The binder, a nanobody, covered a patch of a bacterial acylphosphatase where a helix lay beside the edge of a β-sheet. All structures and outcomes here came from model predictions, not from experiments.

Target sequence: MKTYEILVKGYVQGVGFRYFVQRLAKKIGVKGYVKNLYSGDVLIIAQGENFQLEDFLKRVKTEHPYAEVNEMLIKEIQSSEFDDFTIEY

Starting binder: QVQLVESGGGSVQAGGSLRLSCAASGQTILLLLMGWFRQAPGKEREGVAALDTLDGRTYYADSVKGRFTVSLDNAKNTVYLQMNSLKPEDTALYYCAAARRFTIRALSPSKYDYWGQGTQVTVSA

The two are predicted to dock like this:
């Protein structure tokens, strides 16, 4: 069980990206949240097992039909447990 | 913390081949952007090749396309640079680098956090 802080840069706001991320997380079993930042970036907090997080990261980078993910910065953080994956404002 | 150790450098005549290795320790390479860079005397460090270990995408400098191939061996936690059809202008100190990011600007040295010590490649005419 690990928690990643993921900063997603590119054309990632205004295209339904947060809904896509939430749906993907629920499908894989990843917990945490996703939030738009004032910079235009998207912040994701993702918690799960290694295999879940690897699958999640790959699909976040590659699978949205309209978003353009130009960069993902990944940092392991400490966190309490999450029980769901939510969109935060 | 990732430690990177390059090997496989040496001297070769033009037209020859070398395979560089970059052994990583401290962390699996499977969540890292892995890159190869080189620096000739009097020149700036330049990107040569990179491998996005998350989606398998590769990146190459125009000067090496078709001649160099980057690959990985997950079991050995090692990235390779196969260098074929070597030219005198490929002479440089070659560095392996890694980053905790994935970016389309994978040949930019500024995107990388961890660096090896370098291995010398010398190509004689």
């Amino acid at each position: 069980m690990k928690t990643y802080e993921i900063l997603v840069k590119g054309y990632v706001q205004g295209v339904g990206f947060r809904y896509f991320v939430q749906r993907l997380a629920k499908k894989i079993g990843v917990k945490g949240y996703v939030k738009n930042l004032y910079s235009g970036d998207v912040l994701i907090i993702a918690q799960g097992e290694n295999f879940q997080l690897e699958d999640f990261l790959k699909r976040v980078k590659t699978e949205h039909p309209y978003a353009e993910v130009n960069e993902m910065l990944i940092k392991e953080i400490q966190s309490s447990e999450f029980d769901d994956f939510t969109i935060e404002y | 913390q990732v430690q990177l150790v390059e090997s496989g450098g040496g001297s070769v005549q033009a037209g020859g081949s070398l395979r560089l290795s970059c052994a990583a320790s401290g962390q699996t390479i499977l969540l890292l952007l892995m890159g190869w860079f080189r620096q000739a005397p009097g020149k700036e460090r330049e990107g040569v090749a990179a491998l996005d270990t998350l989606d398998g995408r590769t990146y190459y400098a125009d000067s090496v396309k078709g001649r160099f191939t980057v690959s990985l061996d997950n079991a050995k936690n090692t990235v390779y640079l196969q260098m074929n059809s070597l030219k005198p202008e490929d002479t440089a100190l070659y560095y392996c680098a890694a980053a905790r990011r994935f970016t389309i600007r994978a040949l930019s040295p500024s995107k990388y956090d961890y660096w090896g010590q370098g291995t010398q490649v010398t190509v004689s005419a």

Residues are numbered sequentially along each chain, not by an antibody scheme. The target's helix presented E54, L57, K58 and K61, and its strands presented Y4 and the stretch from N70 to I74. The starting binder reached Y4 and E54 with CDR1, covered the helix with CDR2 and paired CDR3 with the edge strand. Every swap was made in the binder, and each mutant was compared with the baseline, the best design up to that point.

## Mutant 1: T103N

T103N likely bound far more loosely than the baseline. In CDR3, T103 had rested against target E71, and asparagine kept that contact and added a hydrogen bond. However, binder K111 lost its salt bridge to E71, and binder L31 and L54 lost contact with target E54 and K58, respectively. Threonine's branched side chain may have helped hold the loop in shape.

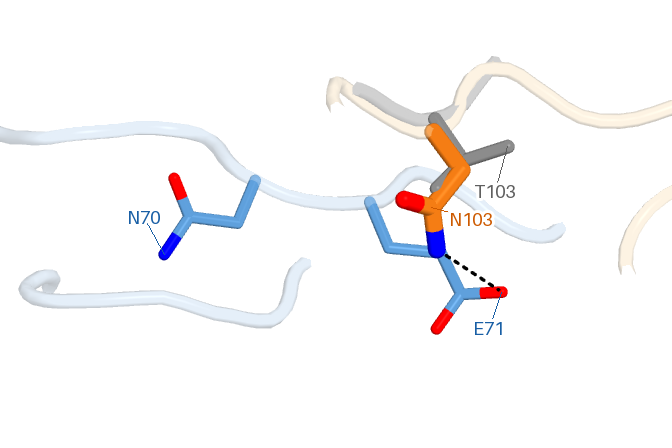
T103N near target N70 and E71, with the old side chain gray, the new one orange and target residues blue. Throughout, dashed lines are the polar contacts of just the one model drawn; the text counts only contacts that most of the models share.

## Mutant 2: L54S, D55A, F102S

Per the model, L54S, D55A and F102S together severely impaired recognition, and no reliable pose emerged. Binder L54 had lain on target L57, K58 and K61, D55 had formed a salt bridge with K61, and F102 had touched K61 and I74. The small replacements removed both hydrophobic bulk and a charge, and either loss could have mattered.

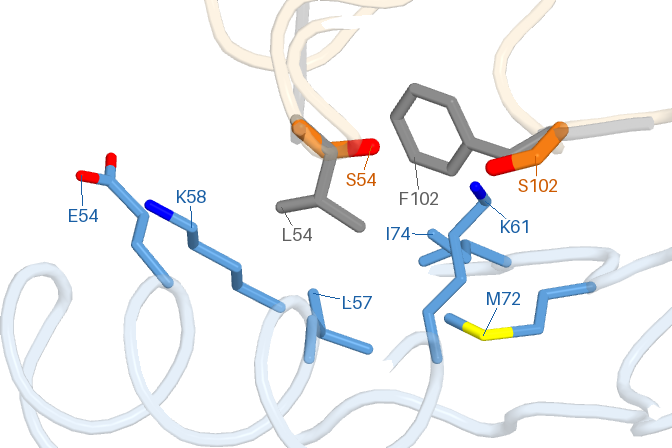
F102S and L54S laid onto the earlier pose, near target L57, K58, K61 and I74.

## Mutant 3: R100I, R101S, T103R

With R100I, R101S and T103R, predicted binding deteriorated sharply. Position 100 lost its backbone hydrogen bond to target I74, and position 101 traded its salt bridge with E71 for a hydrogen bond to the I74 backbone. Binder R103 lay against L73 instead of E71. The pose shifted and binder L31 left target Y4 and E54, which new contacts elsewhere apparently could not offset.

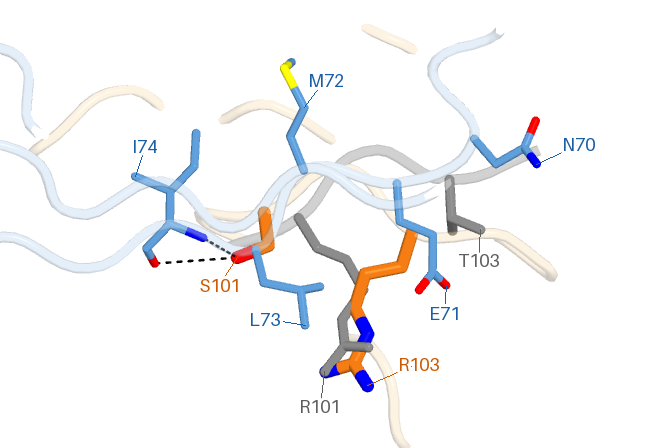
R101S and T103R beside target N70 to I74.

## Mutant 4: T103G

T103G was predicted to weaken binding greatly. Glycine removed the side chain that had touched target E71, and the complex could not be placed with confidence. Since asparagine had also fared badly while keeping that contact, threonine's shape probably mattered beyond simply reaching E71.

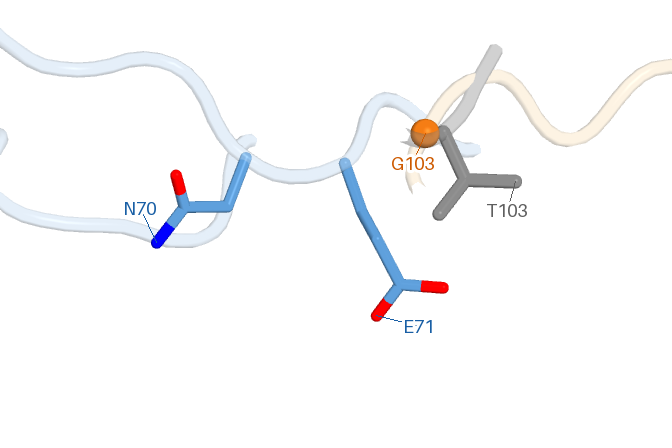
T103G near target N70 and E71.

## Mutant 5: L54R

For L54R, computed affinity fell far below the baseline, with no dependable pose. Leucine had covered target L57 and the stems of K58 and K61. Arginine put a positive charge beside those lysines, probably a poor fit for a site that was greasy at its base and positive at its rim.

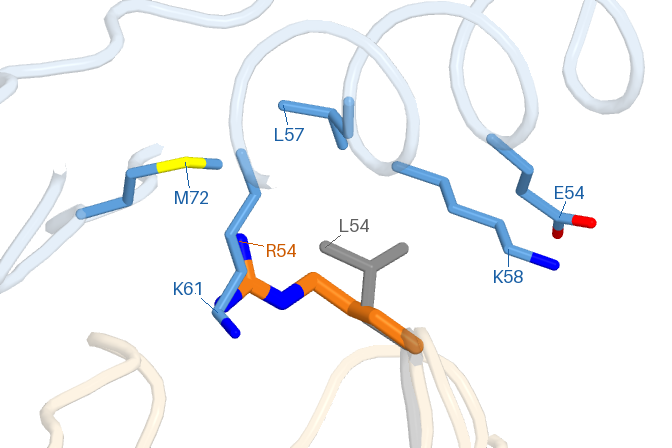
L54R laid onto the earlier pose, near target L57, K58 and K61.

## Mutant 6: L31H, T103H, I104V

The prediction for L31H, T103H and I104V was that binding was far down. Binder L31 had touched target Y4 and E54, T103 had touched E71, and I104 had met N70 through packing and a backbone hydrogen bond. The mutant's pose was uncertain, so the cause was unclear, though position 103 had already proved sensitive.

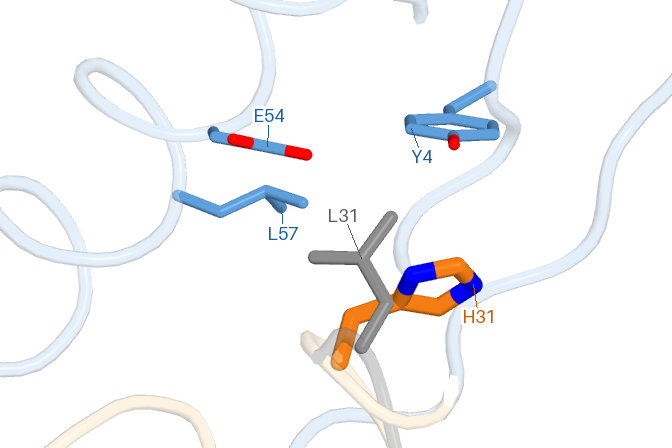
L31H near target Y4, E54 and L57.

## Mutant 7: R100D

R100D likely bound on par with the baseline, which stayed unchanged. Arginine and aspartate made the same backbone hydrogen bond with target I74. That bond did not involve the side chain, which may explain why reversing the charge was tolerated.

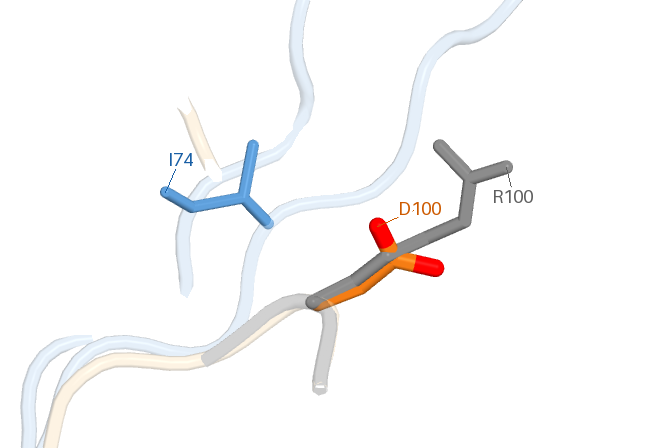
R100D beside target I74.

## Mutant 8: L54D, F102Y, I104V

In the model, L54D, F102Y and I104V badly impaired recognition and left no trustworthy pose. Aspartate replaced the leucine covering target L57, tyrosine added a hydroxyl to the ring beside K61 and I74, and valine shortened the side chain at N70. Burying a charge against L57 was a plausible cost, but no swap was isolated.

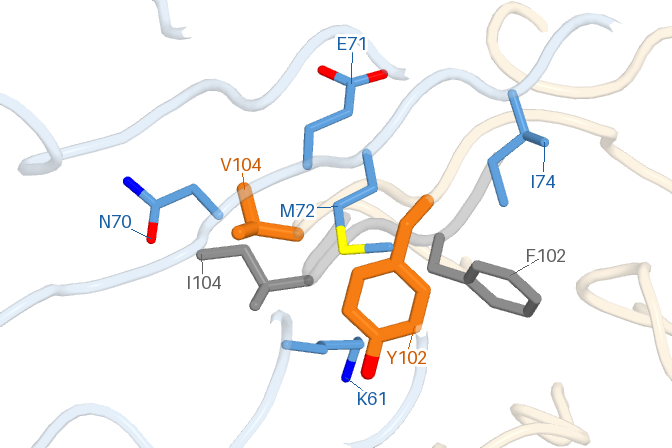
F102Y and I104V laid onto the earlier pose, near target K61, N70, M72 and I74.

## Mutant 9: D55N

With D55N, modelled binding deteriorated steeply and the pose became unreliable. Asparagine was nearly the same size as aspartate but lacked the charge for the salt bridge to target K61. This suggested that the charge itself mattered at this CDR2 position.

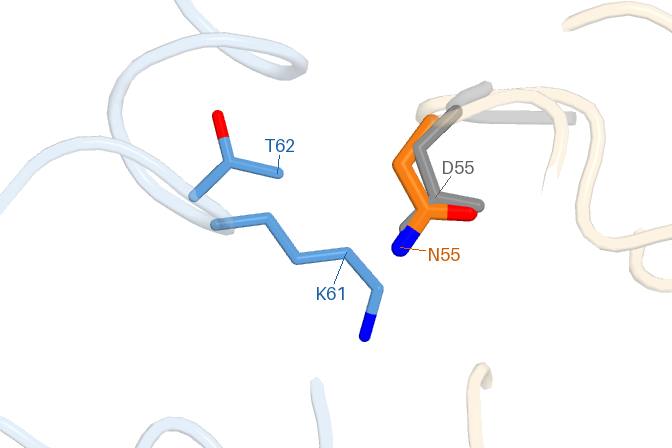
D55N near target K61 and T62.

## Mutant 10: R100H

R100H was predicted to strengthen binding, and it became the baseline. Histidine made the same backbone hydrogen bond with target I74 as arginine and aspartate had, so the contacts did not explain the gain.

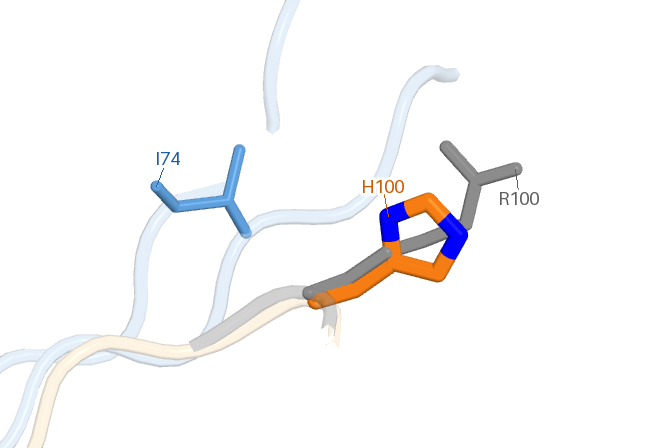
R100H beside target I74.

## Mutant 11: L54V, F102Y, A106G

For L54V, F102Y and A106G, expected affinity was greatly diminished, and no pose was convincing. Valine shortened the side chain facing the target's helix, tyrosine enlarged the ring near K61, and glycine replaced a CDR3 alanine that had no stable target contact. Poorer helix coverage or a floppier loop could each have contributed.

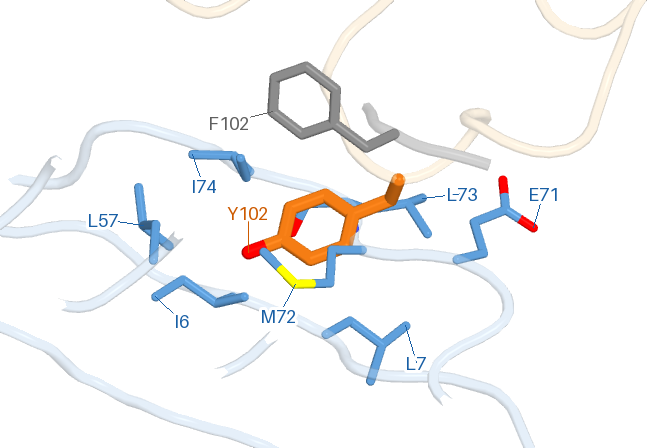
F102Y laid onto the earlier pose, near target L57, M72 and I74.

## Mutant 12: D55Y

For D55Y, predicted binding was down by a wide margin. A bulky, neutral ring replaced the aspartate paired with target K61, and the binder found no clear placement. As with D55N, the missing negative charge was the simplest explanation.

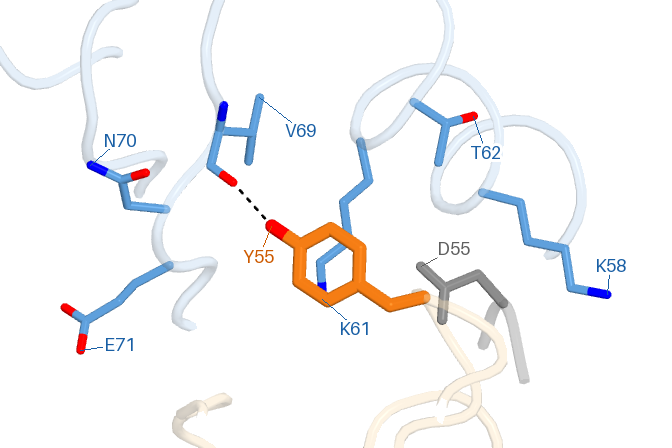
D55Y near target K58, K61 and T62.

## Mutant 13: L54I, H100D, I104L

The mutant with L54I, H100D and I104L was likely much looser than the baseline. Binder I54 still touched target L57 and K58 but no longer K61, against which binder D55 now packed. Positions 100 and 104 kept their strand contacts. Giving up histidine probably forfeited its gain, and isoleucine may have fitted the helix less well than leucine.

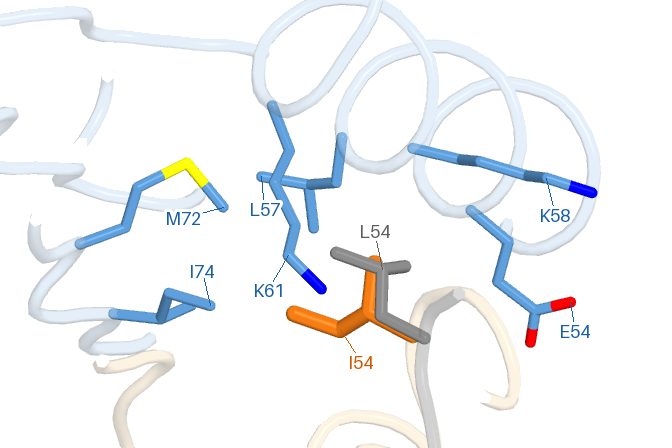
L54I near target L57, K58 and K61.

## Mutant 14: L30I, D52F, F102Y

Per the model, L30I, D52F and F102Y enhanced recognition, and all were carried forward. Binder F52 packed against target K61 in place of aspartate's salt bridge. Y102 kept the backbone bond to M72 and now lay against K61, N70 and M72 instead of K61 and I74.

CDR1 also rearranged. Binder I30 reached target E54, I29 settled on Y4 and I74, and T28 formed a backbone hydrogen bond to K2, while L31 let go. Broader hydrophobic coverage may have driven the gain, but no single swap could be credited. F102Y had also appeared in poorly ranked mutants, each of which replaced binder L54.

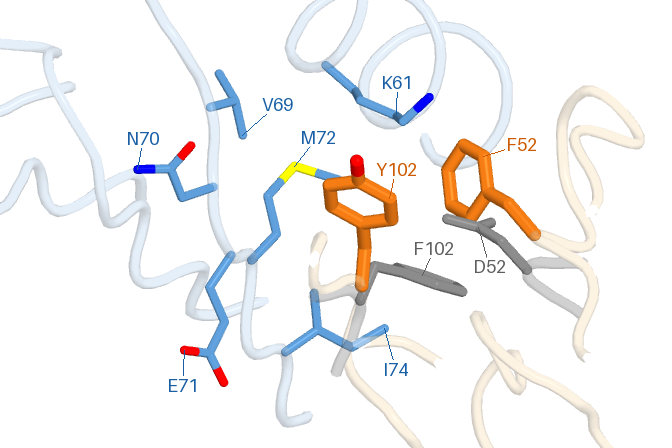
F102Y and D52F near target K61, N70 and M72.

## Mutant 15: I29G, H100D, I104R

With I29G, H100D and I104R, computed binding deteriorated markedly. Binder I29 had lain across target Y4, I74, K75 and E76, whereas glycine only grazed K2 and Y4, and binder I30 gained contact with Y4. D100 kept the backbone bond to I74, and R104 kept its N70 contacts and added a hydrogen bond. That extra bond did not rescue the combination.

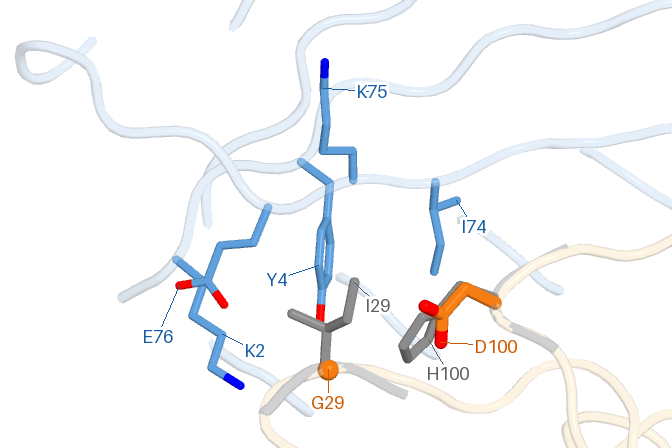
I29G and H100D near target K2, Y4 and I74 to E76.

## Mutant 16: I29G, R57Q, R101M

I29G, R57Q and R101M were predicted to strengthen binding, and this mutant became the baseline. In CDR2, R57 had held a positive charge close to target K61, and glutamine replaced that likely repulsion with a hydrogen bond. Binder M101 gave up the salt bridge to E71 but packed against E71 and L73.

G29 only brushed target Y4 and binder T28 lost its bond to K2, while binder I30 spread onto Y4, L57 and I74. Since I29G was shared with the previous mutant, the accompanying swaps probably made the difference.

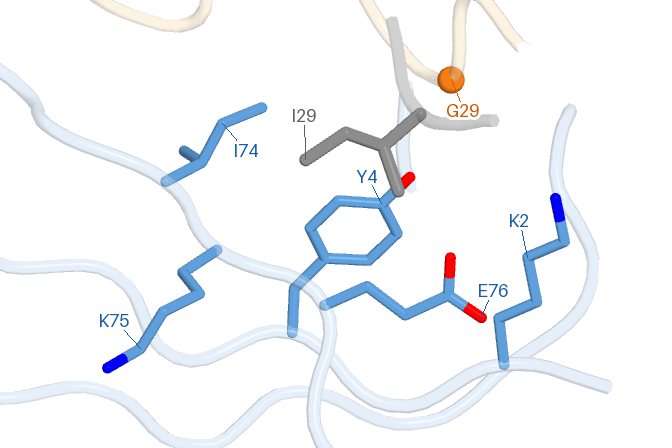
I29G near target K2, Y4 and I74 to E76.

## Mutant 17: G29S, I30D, F52Y

For G29S, I30D and F52Y, modelled affinity dropped far below the baseline. Binder D30 kept target Y4 and I74 but lost E54 and L57, and S29 merely skimmed K2. Binder Y52 and L54 both lost contact with K58. An acid on a hydrophobic patch beside target E54 was a likely liability, though it was not tested alone.

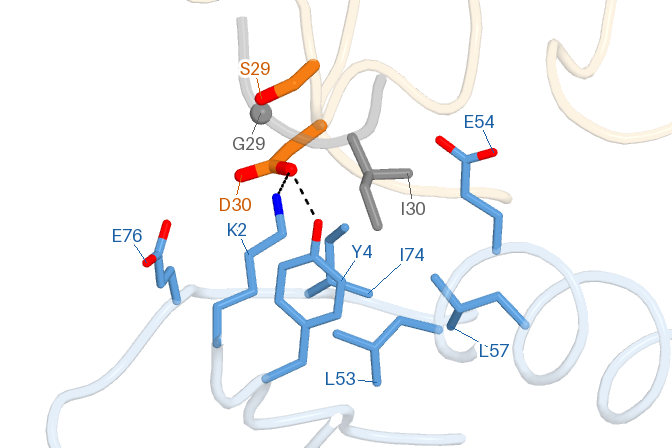
I30D and G29S near target Y4, E54, L57 and I74.

## Mutant 18: I30T, L54I, Y59I

The prediction for I30T, L54I and Y59I was that binding was sharply down. Like aspartate, threonine at position 30 lost target E54 and L57. Binder I54 lost target E54, position 59 gave up its faint contact with K61, and binder F52 came away from K58 and K61. The hold on the helix appeared to have loosened throughout.

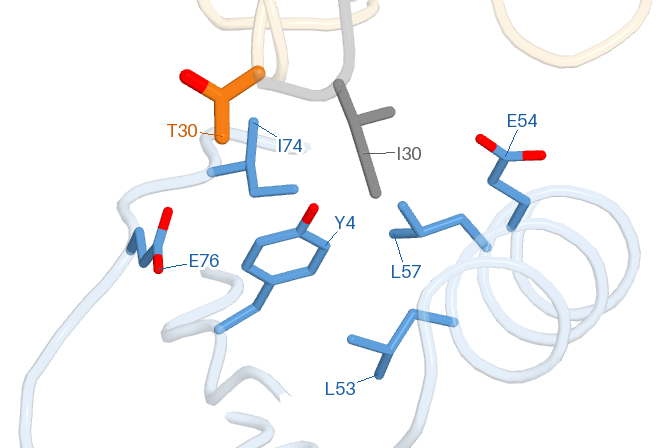
I30T near target Y4, E54, L57 and I74.

## The best design

Mutant 16 was the best overall, carrying I29G, L30I, D52F, R57Q, R100H, R101M and F102Y. It was predicted to bind far better than the start, with a confidently modelled interface.

Final binder: QVQLVESGGGSVQAGGSLRLSCAASGQTGILLLMGWFRQAPGKEREGVAALFTLDGQTYYADSVKGRFTVSLDNAKNTVYLQMNSLKPEDTALYYCAAAHMYTIRALSPSKYDYWGQGTQVTVSA

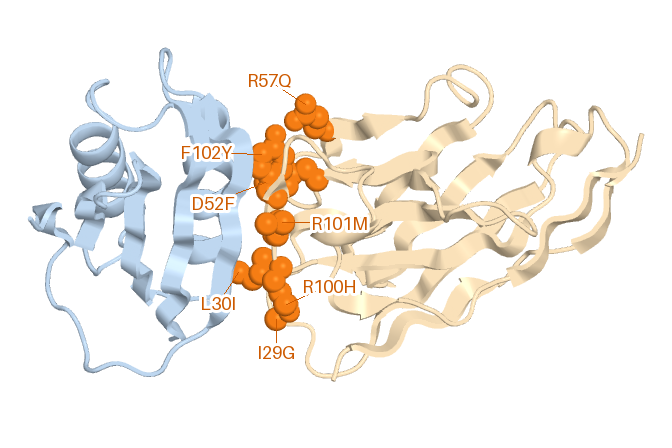
The whole final complex, with the target pale blue, the binder pale orange and side chains that differ from the start as orange spheres.

## What the target wants

The predictions favored hydrophobic cover across the helix and the neighboring sheet. Binder I30 spanned target Y4, E54, L57 and I74, with binder L32 also on I74. Binder L54 lay along the helix, and F52 covered the target's K58 and K61. Around K61, they favored a negative charge at binder position 55 and a neutral hydrogen-bonding side chain at 57, although Q57, like I30 and F52, arrived only in combination.

Along the edge strand, the favored design paired the backbones of binder H100, Y102 and I104 with target I74, M72 and N70. It had histidine at 100, methionine at 101 over target L73, an aromatic ring at 102, and T103 and K111 against target E71.

The clearest things to avoid were neutralizing binder D55, replacing T103 and putting arginine at binder position 54. Every other mutant that replaced L54 or made position 30 polar also ranked far worse, though always with additional swaps. An added hydrogen bond was no guarantee of better predicted binding, particularly when contact with the helix was lost.